The target is the prolyl 4-hydroxylase alpha subunit Fe(2+) 2OG dioxygenase domain-containing protein from unclassified Nitrospira.

Target sequence: MASWEESQLTFMIYLNEGMTGGETRFFADMEQTFLQHPYLSVEPKEGMALVFMHSIWHEGAVVSSGEKYVLRTDIMYRQVLKL

Starting binder: MKIRKLSDDGYLIETGNLRIIAIAIEALEEIAKENPYAREFLNKILRVSPNAKGWVLFIVDESMKDSPEYKFYEKVEKAVEEYFERKEKEEESQ

In silico complex, binder last:
Amino acid sequence: MASWEESQLTFMIYLNEGMTGGETRFFADMEQTFLQHPYLSVEPKEGMALVFMHSIWHEGAVVSSGEKYVLRTDIMYRQVLKL
Amino acid sequence: MKIRKLSDDGYLIETGNLRIIAIAIEALEEIAKENPYAREFLNKILRVSPNAKGWVLFIVDESMKDSPEYKFYEKVEKAVEEYFERKEKEEESQ
């Protein structure tokens, strides 16, 4: 079952920027996620693409002001359409 | 956090177990002209958003270095490094 076409890379494209909050945070594991100790925080920039292993712990921070639009796709899922 | 600047358009970053390529889309387009792994990567991005612009961050976890995703990342990383190393040498030869 583990093949390149069944591997899961998440593609996330920020469609805008300028909001308060809304960064994408990446964590080492569930414990660090619970503690909110990210190793990487990415601020949205219009048009910027994030490509990351699906299994990496991540979350979007609350948007406290403004709007955040993202396009998220599982292109790898579409390539492996047969379960 | 360790940051290795390859150019104004490209960085390799390590933080925790994460390895990241940060690269300008325009530079990735140039690399894709000559490297099939960079071509594949760029094509996947543009399939999601044909209007992608600015920067691309490709993020993987070193703890899964036997995974297909990580191996693909390594091929892209090598293409990026070789491209900017070659450009640096060309500038030194002027």
């Amino acid at each position: 079952m583990a093949s390149w076409e069944e591997s899961q890379l998440t593609f996330m494209i920020y469609l805008n920027e300028g909001m308060t909050g809304g960064e994408t945070r990446f964590f080492a594991d569930m414990e660090q996620t619970f503690l909110q100790h990210p190793y990487l925080s990415v601020e949205p920039k219009e048009g910027m693409a994030l490509v990351f292993m699906h299994s990496i712990w991540h979350e979007g921070a609350v948007v406290s002001s403004g709007e955040k639009y993202v396009l998220r796709t599982d292109i790898m899922y579409r390539q492996v359409l047969k379960l | 956090m360790k940051i290795r600047k390859l150019s104004d358009d490209g960085y390799l970053i390590e933080t925790g177990n994460l390895r990241i390529i940060a690269i300008a889309i325009e530079a990735l387009e140039e690399i894709a002209k000559e490297n099939p792994y960079a071509r594949e990567f760029l094509n996947k991005i543009l399939r999601v958003s044909p209007n992608a612009k600015g920067w691309v961050l490709f993020i993987v976890d070193e703890s899964m270095k036997d995974s297909p995703e990580y191996k693909f990342y390594e091929k892209v990383e090598k293409a990026v490094e070789e491209y900017f190393e070659r450009k640096e040498k060309e500038e030194e030869s002027q």

Every structure and outcome here is a computer prediction, with nothing measured in a lab.

## Round 1: F41L

Does F41L reduce how well the binder holds onto the target? No, the predicted hold becomes firmer. In the binder's second helix, Leu41 rests against target Val51 just as Phe41 does, and binder Leu57 gains contact with target Met48. The smaller hydrophobic side chain may let the surfaces settle together better. This design becomes the reference, the best so far, on which changes are made and judged.

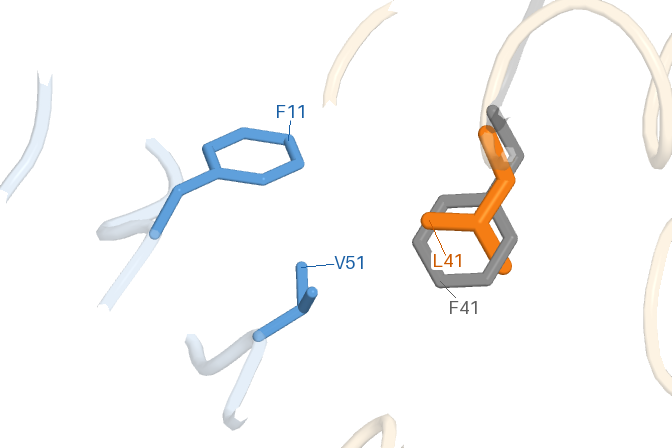
F41L beside target Phe11 and Val51, with the old side chain gray, the new one orange and target residues blue. Dashes in these pictures mark polar contacts in a single prediction; the text counts only contacts that most of the models share.

## Round 2: A52N and D61Y

Do A52N and D61Y strengthen or weaken the complex? They weaken it greatly in the prediction, leaving no reliable pose. In the reference, the binder's loop residue Ala52 grazes target Gly47, and Asp61, in its fourth strand, lies against target Ile56. Both replacements are bulkier and could crowd the interface, but their effects cannot be separated. Neither is kept.

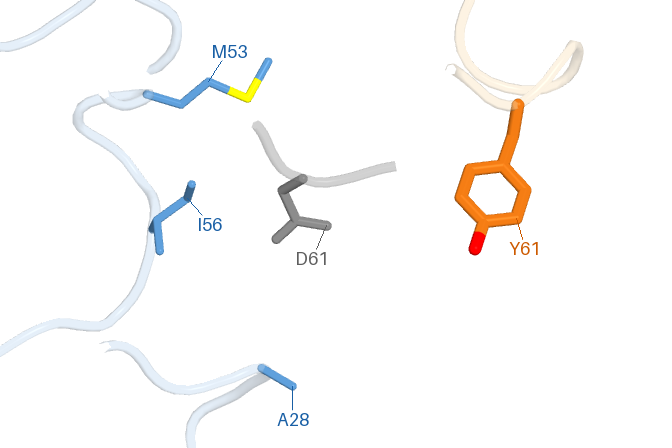
D61Y overlaid on the reference pose, near target Ala28, Met53 and Ile56.

## Round 3: M64E

How does M64E look for binding? Unremarkable, with predicted binding about the same. Like the methionine it replaces, Glu64 in this binder loop leans on target Met53, and it adds a hydrogen bond to target Ser55. That bond may only offset the cost of bringing a charge to the interface. The reference keeps Met64.

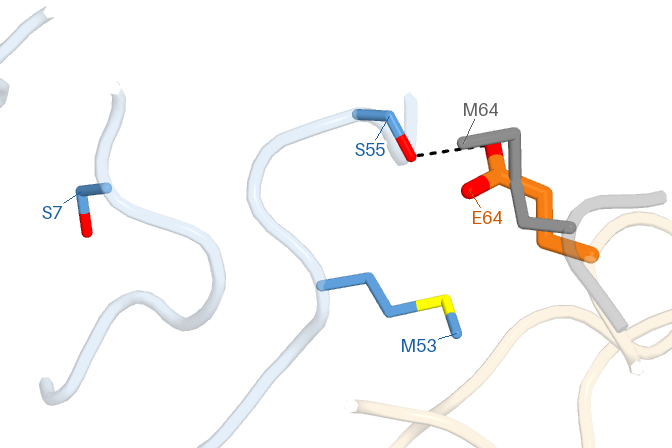
M64E with target Ser7, Met53 and Ser55.

## Round 4: K53H and F72I

Is K53H with F72I something I'd regret ordering? Probably; predicted binding gets far worse, and the binder's placement becomes uncertain. Its loop residue Lys53 makes a salt bridge with target Glu46 and backbone hydrogen bonds with Gly47 and Met48, while Phe72, in its third helix, brushes target Leu9. Shorter, mostly uncharged histidine would struggle to keep the salt bridge, though F72I could also be responsible. Both are dropped.

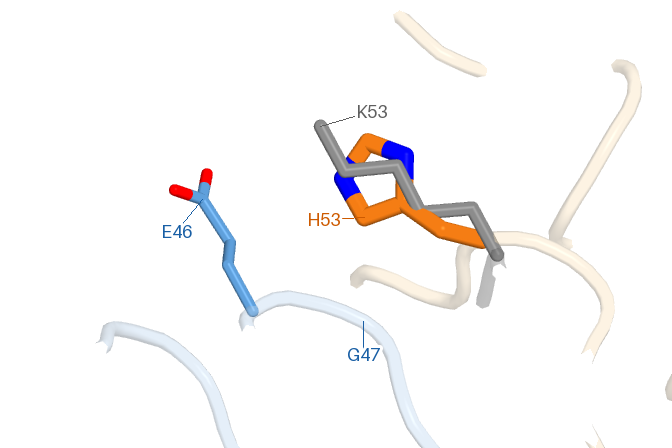
K53H beside target Glu46 and Gly47.

## Round 5: V56S

Does binding survive V56S intact? No, it is predicted to weaken sharply, with no dependable pose. Binder Val56 only skims target Ala49, so lost contact explains little. However, it sits in the fourth strand, between residues that hydrogen-bond to the target's backbone. Valine favors strands more than small, polar serine does and may keep this edge in shape. Val56 stays.

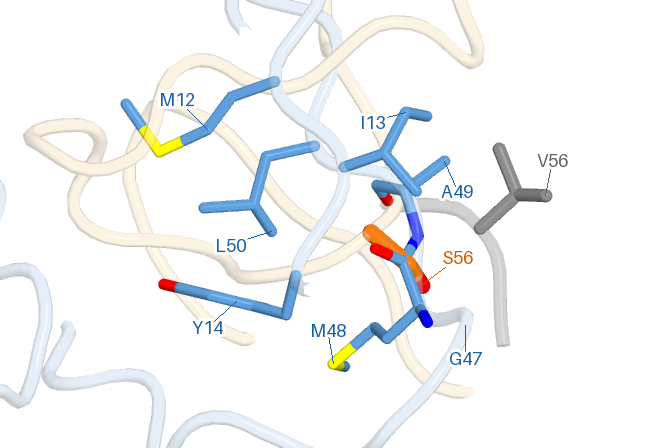
V56S overlaid on the reference pose, near target Ile13, Met48, Ala49 and Leu50.

## Round 6: D8E and L57I

Do D8E and L57I loosen the binder's hold? Yes, the predicted hold is much reduced, and no convincing pose emerges. The binder's loop residue Asp8 has no lasting target contact. Its Leu57, in the fourth strand, touches target Val42, Met48 and Leu50 and pairs with the backbone of Ala49 and Val51. That makes L57I the likelier cause, although this round cannot show it. The pair is set aside.

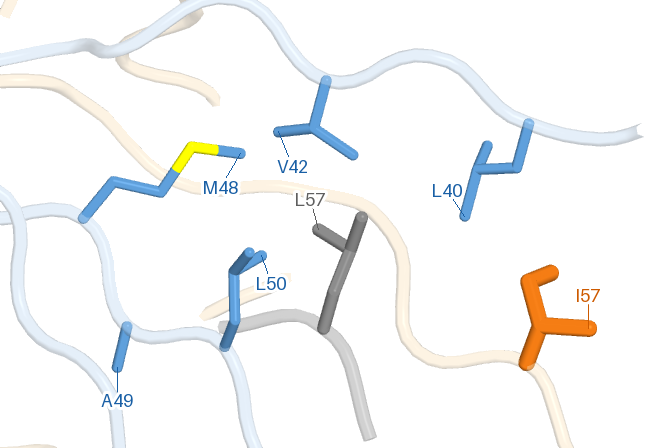
L57I overlaid on the reference pose, among target Val42, Met48, Ala49 and Leu50.

## Round 7: F58W

Does F58W strengthen or weaken the complex? It weakens the modelled complex severely. Phe58, in the binder's fourth strand, meets target Leu9 and Val51, whereas Trp58 keeps only Val51. Neighboring binder Ile59 picks up target Leu40 but loses Phe52 and its backbone hydrogen bond to Met53. The larger ring seems to pry the paired strands apart, and it is not kept.

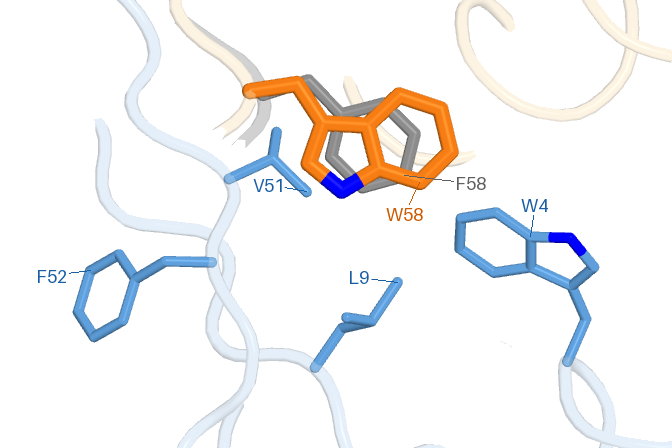
F58W with target Trp4, Leu9, Val51 and Phe52.

## Round 8: F58L and M64E

How do F58L and M64E look for binding? Much like the reference, with little predicted difference. Binder Leu58 keeps target Val51 but gives up Leu9, and binder Glu64 still touches target Met53. Since M64E alone is also neutral, leucine appears tolerable at 58, suggesting that tryptophan's trouble is bulk more than the loss of Leu9. The reference stands.

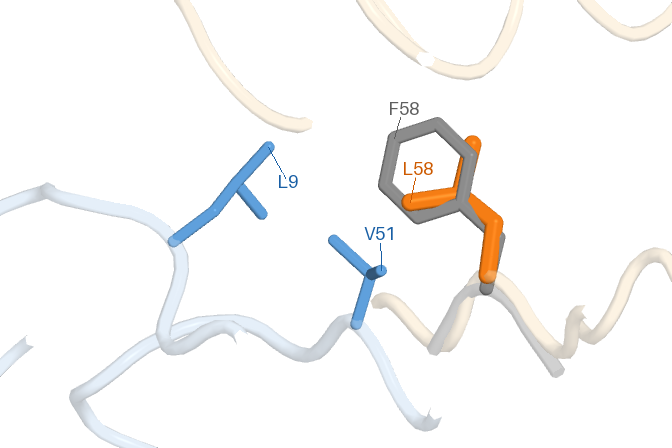
F58L beside target Leu9 and Val51.

## Round 9: S49K

Would I regret ordering S49K? Probably; computed binding is far worse, with no trustworthy pose. Ser49, in the loop after the binder's second helix, tucks against target Ile13. A long, charged lysine is plausibly a poor match for that hydrophobic spot. Ser49 stays.

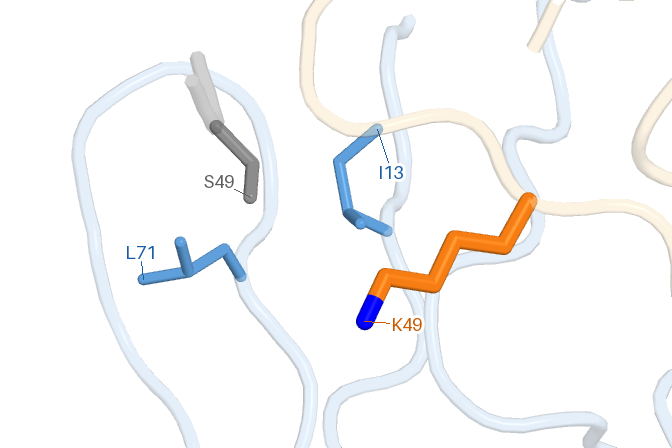
S49K overlaid on the reference pose, near target Ile13 and Leu71.

## Round 10: L57I

Does binding survive L57I on its own? No, it weakens drastically in the prediction, and the pose is again unresolved. So this change is enough to account for round 6. Isoleucine branches closer to the backbone than leucine, which may disturb the fit against target Val42, Met48 and Leu50 in this particular reference. It is not adopted here.

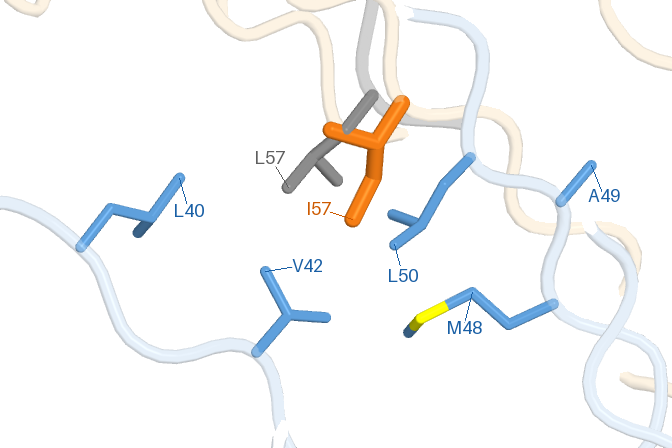
L57I with target Leu40, Val42, Met48, Ala49 and Leu50.

## Round 11: L18F

Does L18F reduce the binder's hold on the target? No, the modelled hold grows firmer. Leu18, in the binder's third strand, reaches only target Ile56, while Phe18 also meets Phe26, Phe27 and Tyr39. The broad ring appears to suit this aromatic patch. Nearby, binder Ile59 gains target Leu40, and binder Leu57 lets go of Met48. L18F joins F41L in the reference.

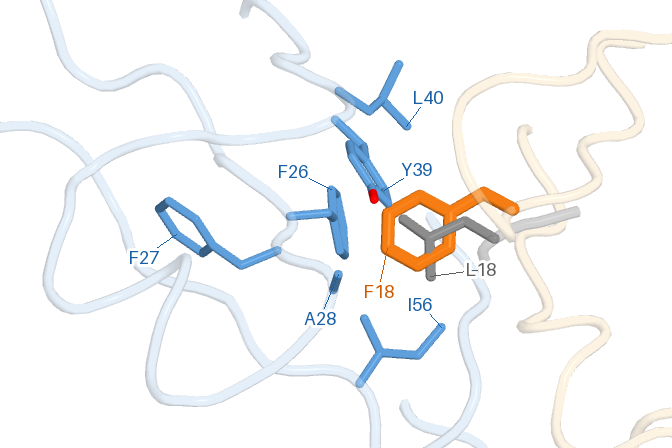
L18F among target Phe26, Phe27, Tyr39 and Ile56.

## Round 12: F58Y and D61N

Do F58Y and D61N strengthen or weaken the complex? They are predicted to weaken it. Binder Tyr58 retains target Leu9 and Val51, and binder Asn61 retains target Ile56, but binder Phe72 slips off Leu9. Tyrosine's hydroxyl may be awkward in these hydrophobic surroundings, though either change could be at fault. Neither goes forward.

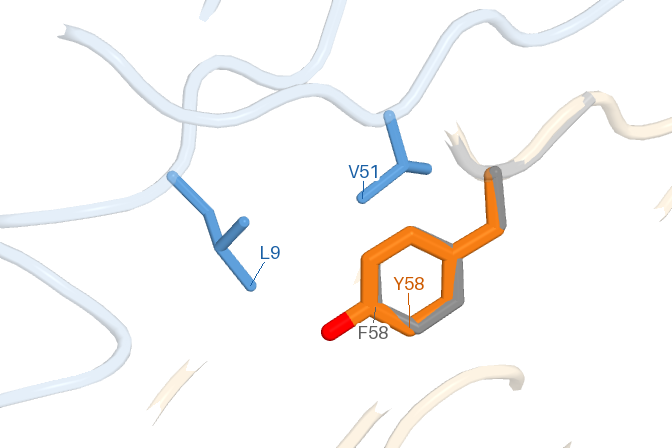
F58Y beside target Leu9 and Val51.

## Round 13: N17D and A52E

How do N17D and A52E look for binding? Poor; predicted binding deteriorates badly, and the binder has no clear placement. Its loop residues Asn17 and Ala52 make only glancing contact with target Tyr39 and Gly47, respectively. Both changes add negative charge, and Glu52 might be repelled by target Glu46, but neither is tested alone. Both are discarded.

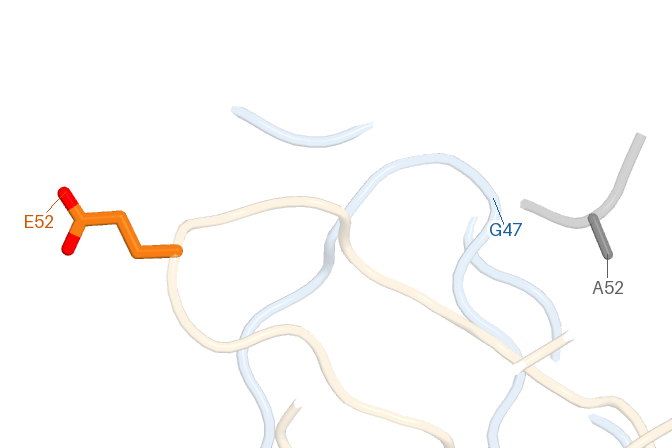
A52E overlaid on the reference pose, near target Gly47.

## Round 14: A52D

Is A52D one I'd regret ordering? Probably; expected binding gets worse. Binder Asp52 loses alanine's light touch on target Gly47. Next door, binder Lys53 loses its packing against target Glu46 and its backbone bonds to Gly47 and Met48, although binder Leu57 regains Met48. Every larger, polar residue tried at 52 appears in a poorer design, so this loop may need something small. Ala52 stays.

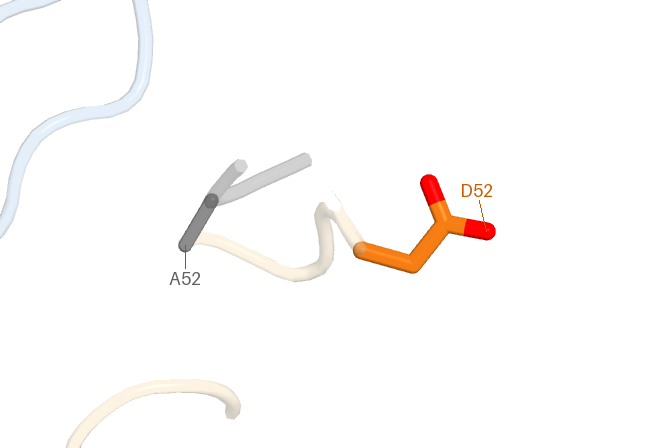
A52D with the old binder overlaid on the new pose, and no target residue close enough to draw.

## Round 15: D8E

Does binding survive D8E intact? Yes, it is essentially intact in the prediction. Neither acid at this binder loop position makes steady contact with the target, which fits the lack of effect. Binder Phe18 picks up target Leu40 without evident benefit. The reference keeps Asp8.

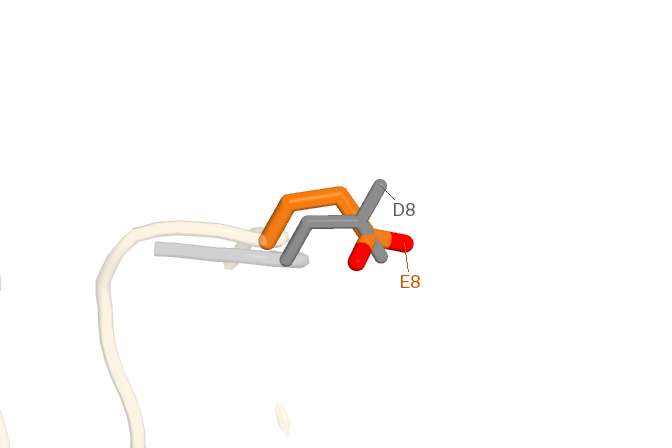
D8E, with no target residue close enough to draw.

## Round 16: F18S

Does F18S loosen the binder's hold? Yes, the predicted hold is greatly reduced. Binder Ser18 touches and hydrogen-bonds to target Tyr39 but cannot reach Phe26, Phe27 or Ile56, and binder Ile59 loses target Leu40. Together with round 11, this suggests that broad hydrophobic coverage matters more here than a hydrogen bond. Phe18 stays.

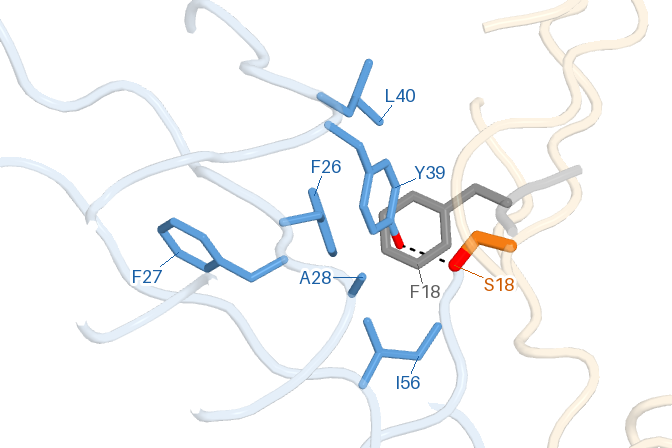
F18S among target Phe26, Phe27, Tyr39 and Ile56.

## Round 17: I25F and L57I

Do I25F and L57I strengthen or weaken the complex? They strengthen it, according to the prediction. Position 25, in the binder's first helix, has no steady target contact before or after. Binder Ile57 keeps leucine's contacts with target Val42 and Leu50 and its backbone bonds to Ala49 and Val51. Elsewhere, binder Phe18 trades target Phe26 for Ala28, binder Ile59 gains Ile56, binder Ile20 loses Leu40, and binder Thr15 loses its hydrogen bond to Tyr39.

These shifts do not clearly explain the gain. Phe25 may repack the binder so that isoleucine fits, but Phe18 is also new since round 10, so neither change can claim the credit. Both enter the reference.

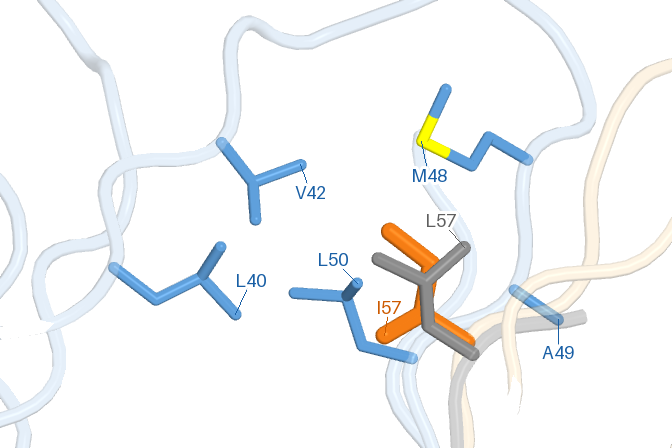
L57I beside target Leu40, Val42, Met48, Ala49 and Leu50.

## Round 18: P68M

How does P68M look for binding? Unfavorable; modelled binding deteriorates. Pro68, in the binder's third helix, rests against target Tyr77, a contact Met68 does not sustain. The surrounding shifts of round 17 reverse, and binder Ile57 loses target Val42. Proline's rigid ring may sit against the tyrosine better than a flexible chain does. Pro68 stays.

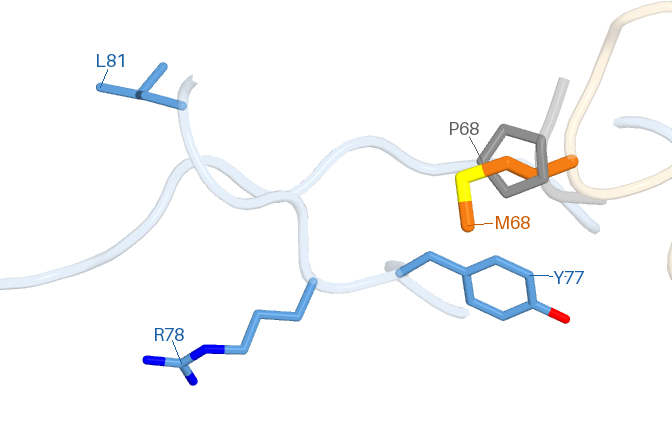
P68M with target Tyr77, Arg78 and Leu81.

## The resulting design

The best design comes from round 17 and carries L18F, I25F, F41L and L57I. Its interface is confidently modelled, and its predicted binding is far better than the starting binder's.

Final binder: MKIRKLSDDGYLIETGNFRIIAIAFEALEEIAKENPYARELLNKILRVSPNAKGWVIFIVDESMKDSPEYKFYEKVEKAVEEYFERKEKEEESQ

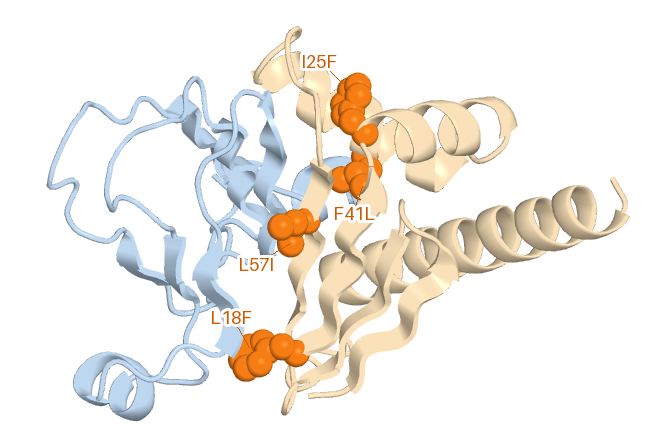
The final complex, with the target pale blue, the binder pale orange and the changed side chains as orange spheres.

## What the target wants

The predictions favor a binder whose Lys53, Trp55, Ile57 and Ile59 pair with the target's backbone from Gly47 to Met53, with Lys53 also forming a salt bridge to target Glu46. Along that strand they favor valine at 56 and a moderately sized hydrophobic residue at 58. Isoleucine at 57 succeeds only alongside binder Phe18 and Phe25.

On the flanks, they favor an aromatic ring at binder position 18 against target Tyr39 and Ile56, and proline at 68 against target Tyr77. Binder Leu41, Ile45 and Val48 supply hydrophobic cover around target Phe11, Ile13 and Val51, and small residues seem best at binder positions 49 and 52.

They disfavor serine at binder positions 18 and 56, lysine at 49, aspartate at 52, tryptophan at 58 and methionine at 68. Glutamate at 8 or 64 makes little predicted difference.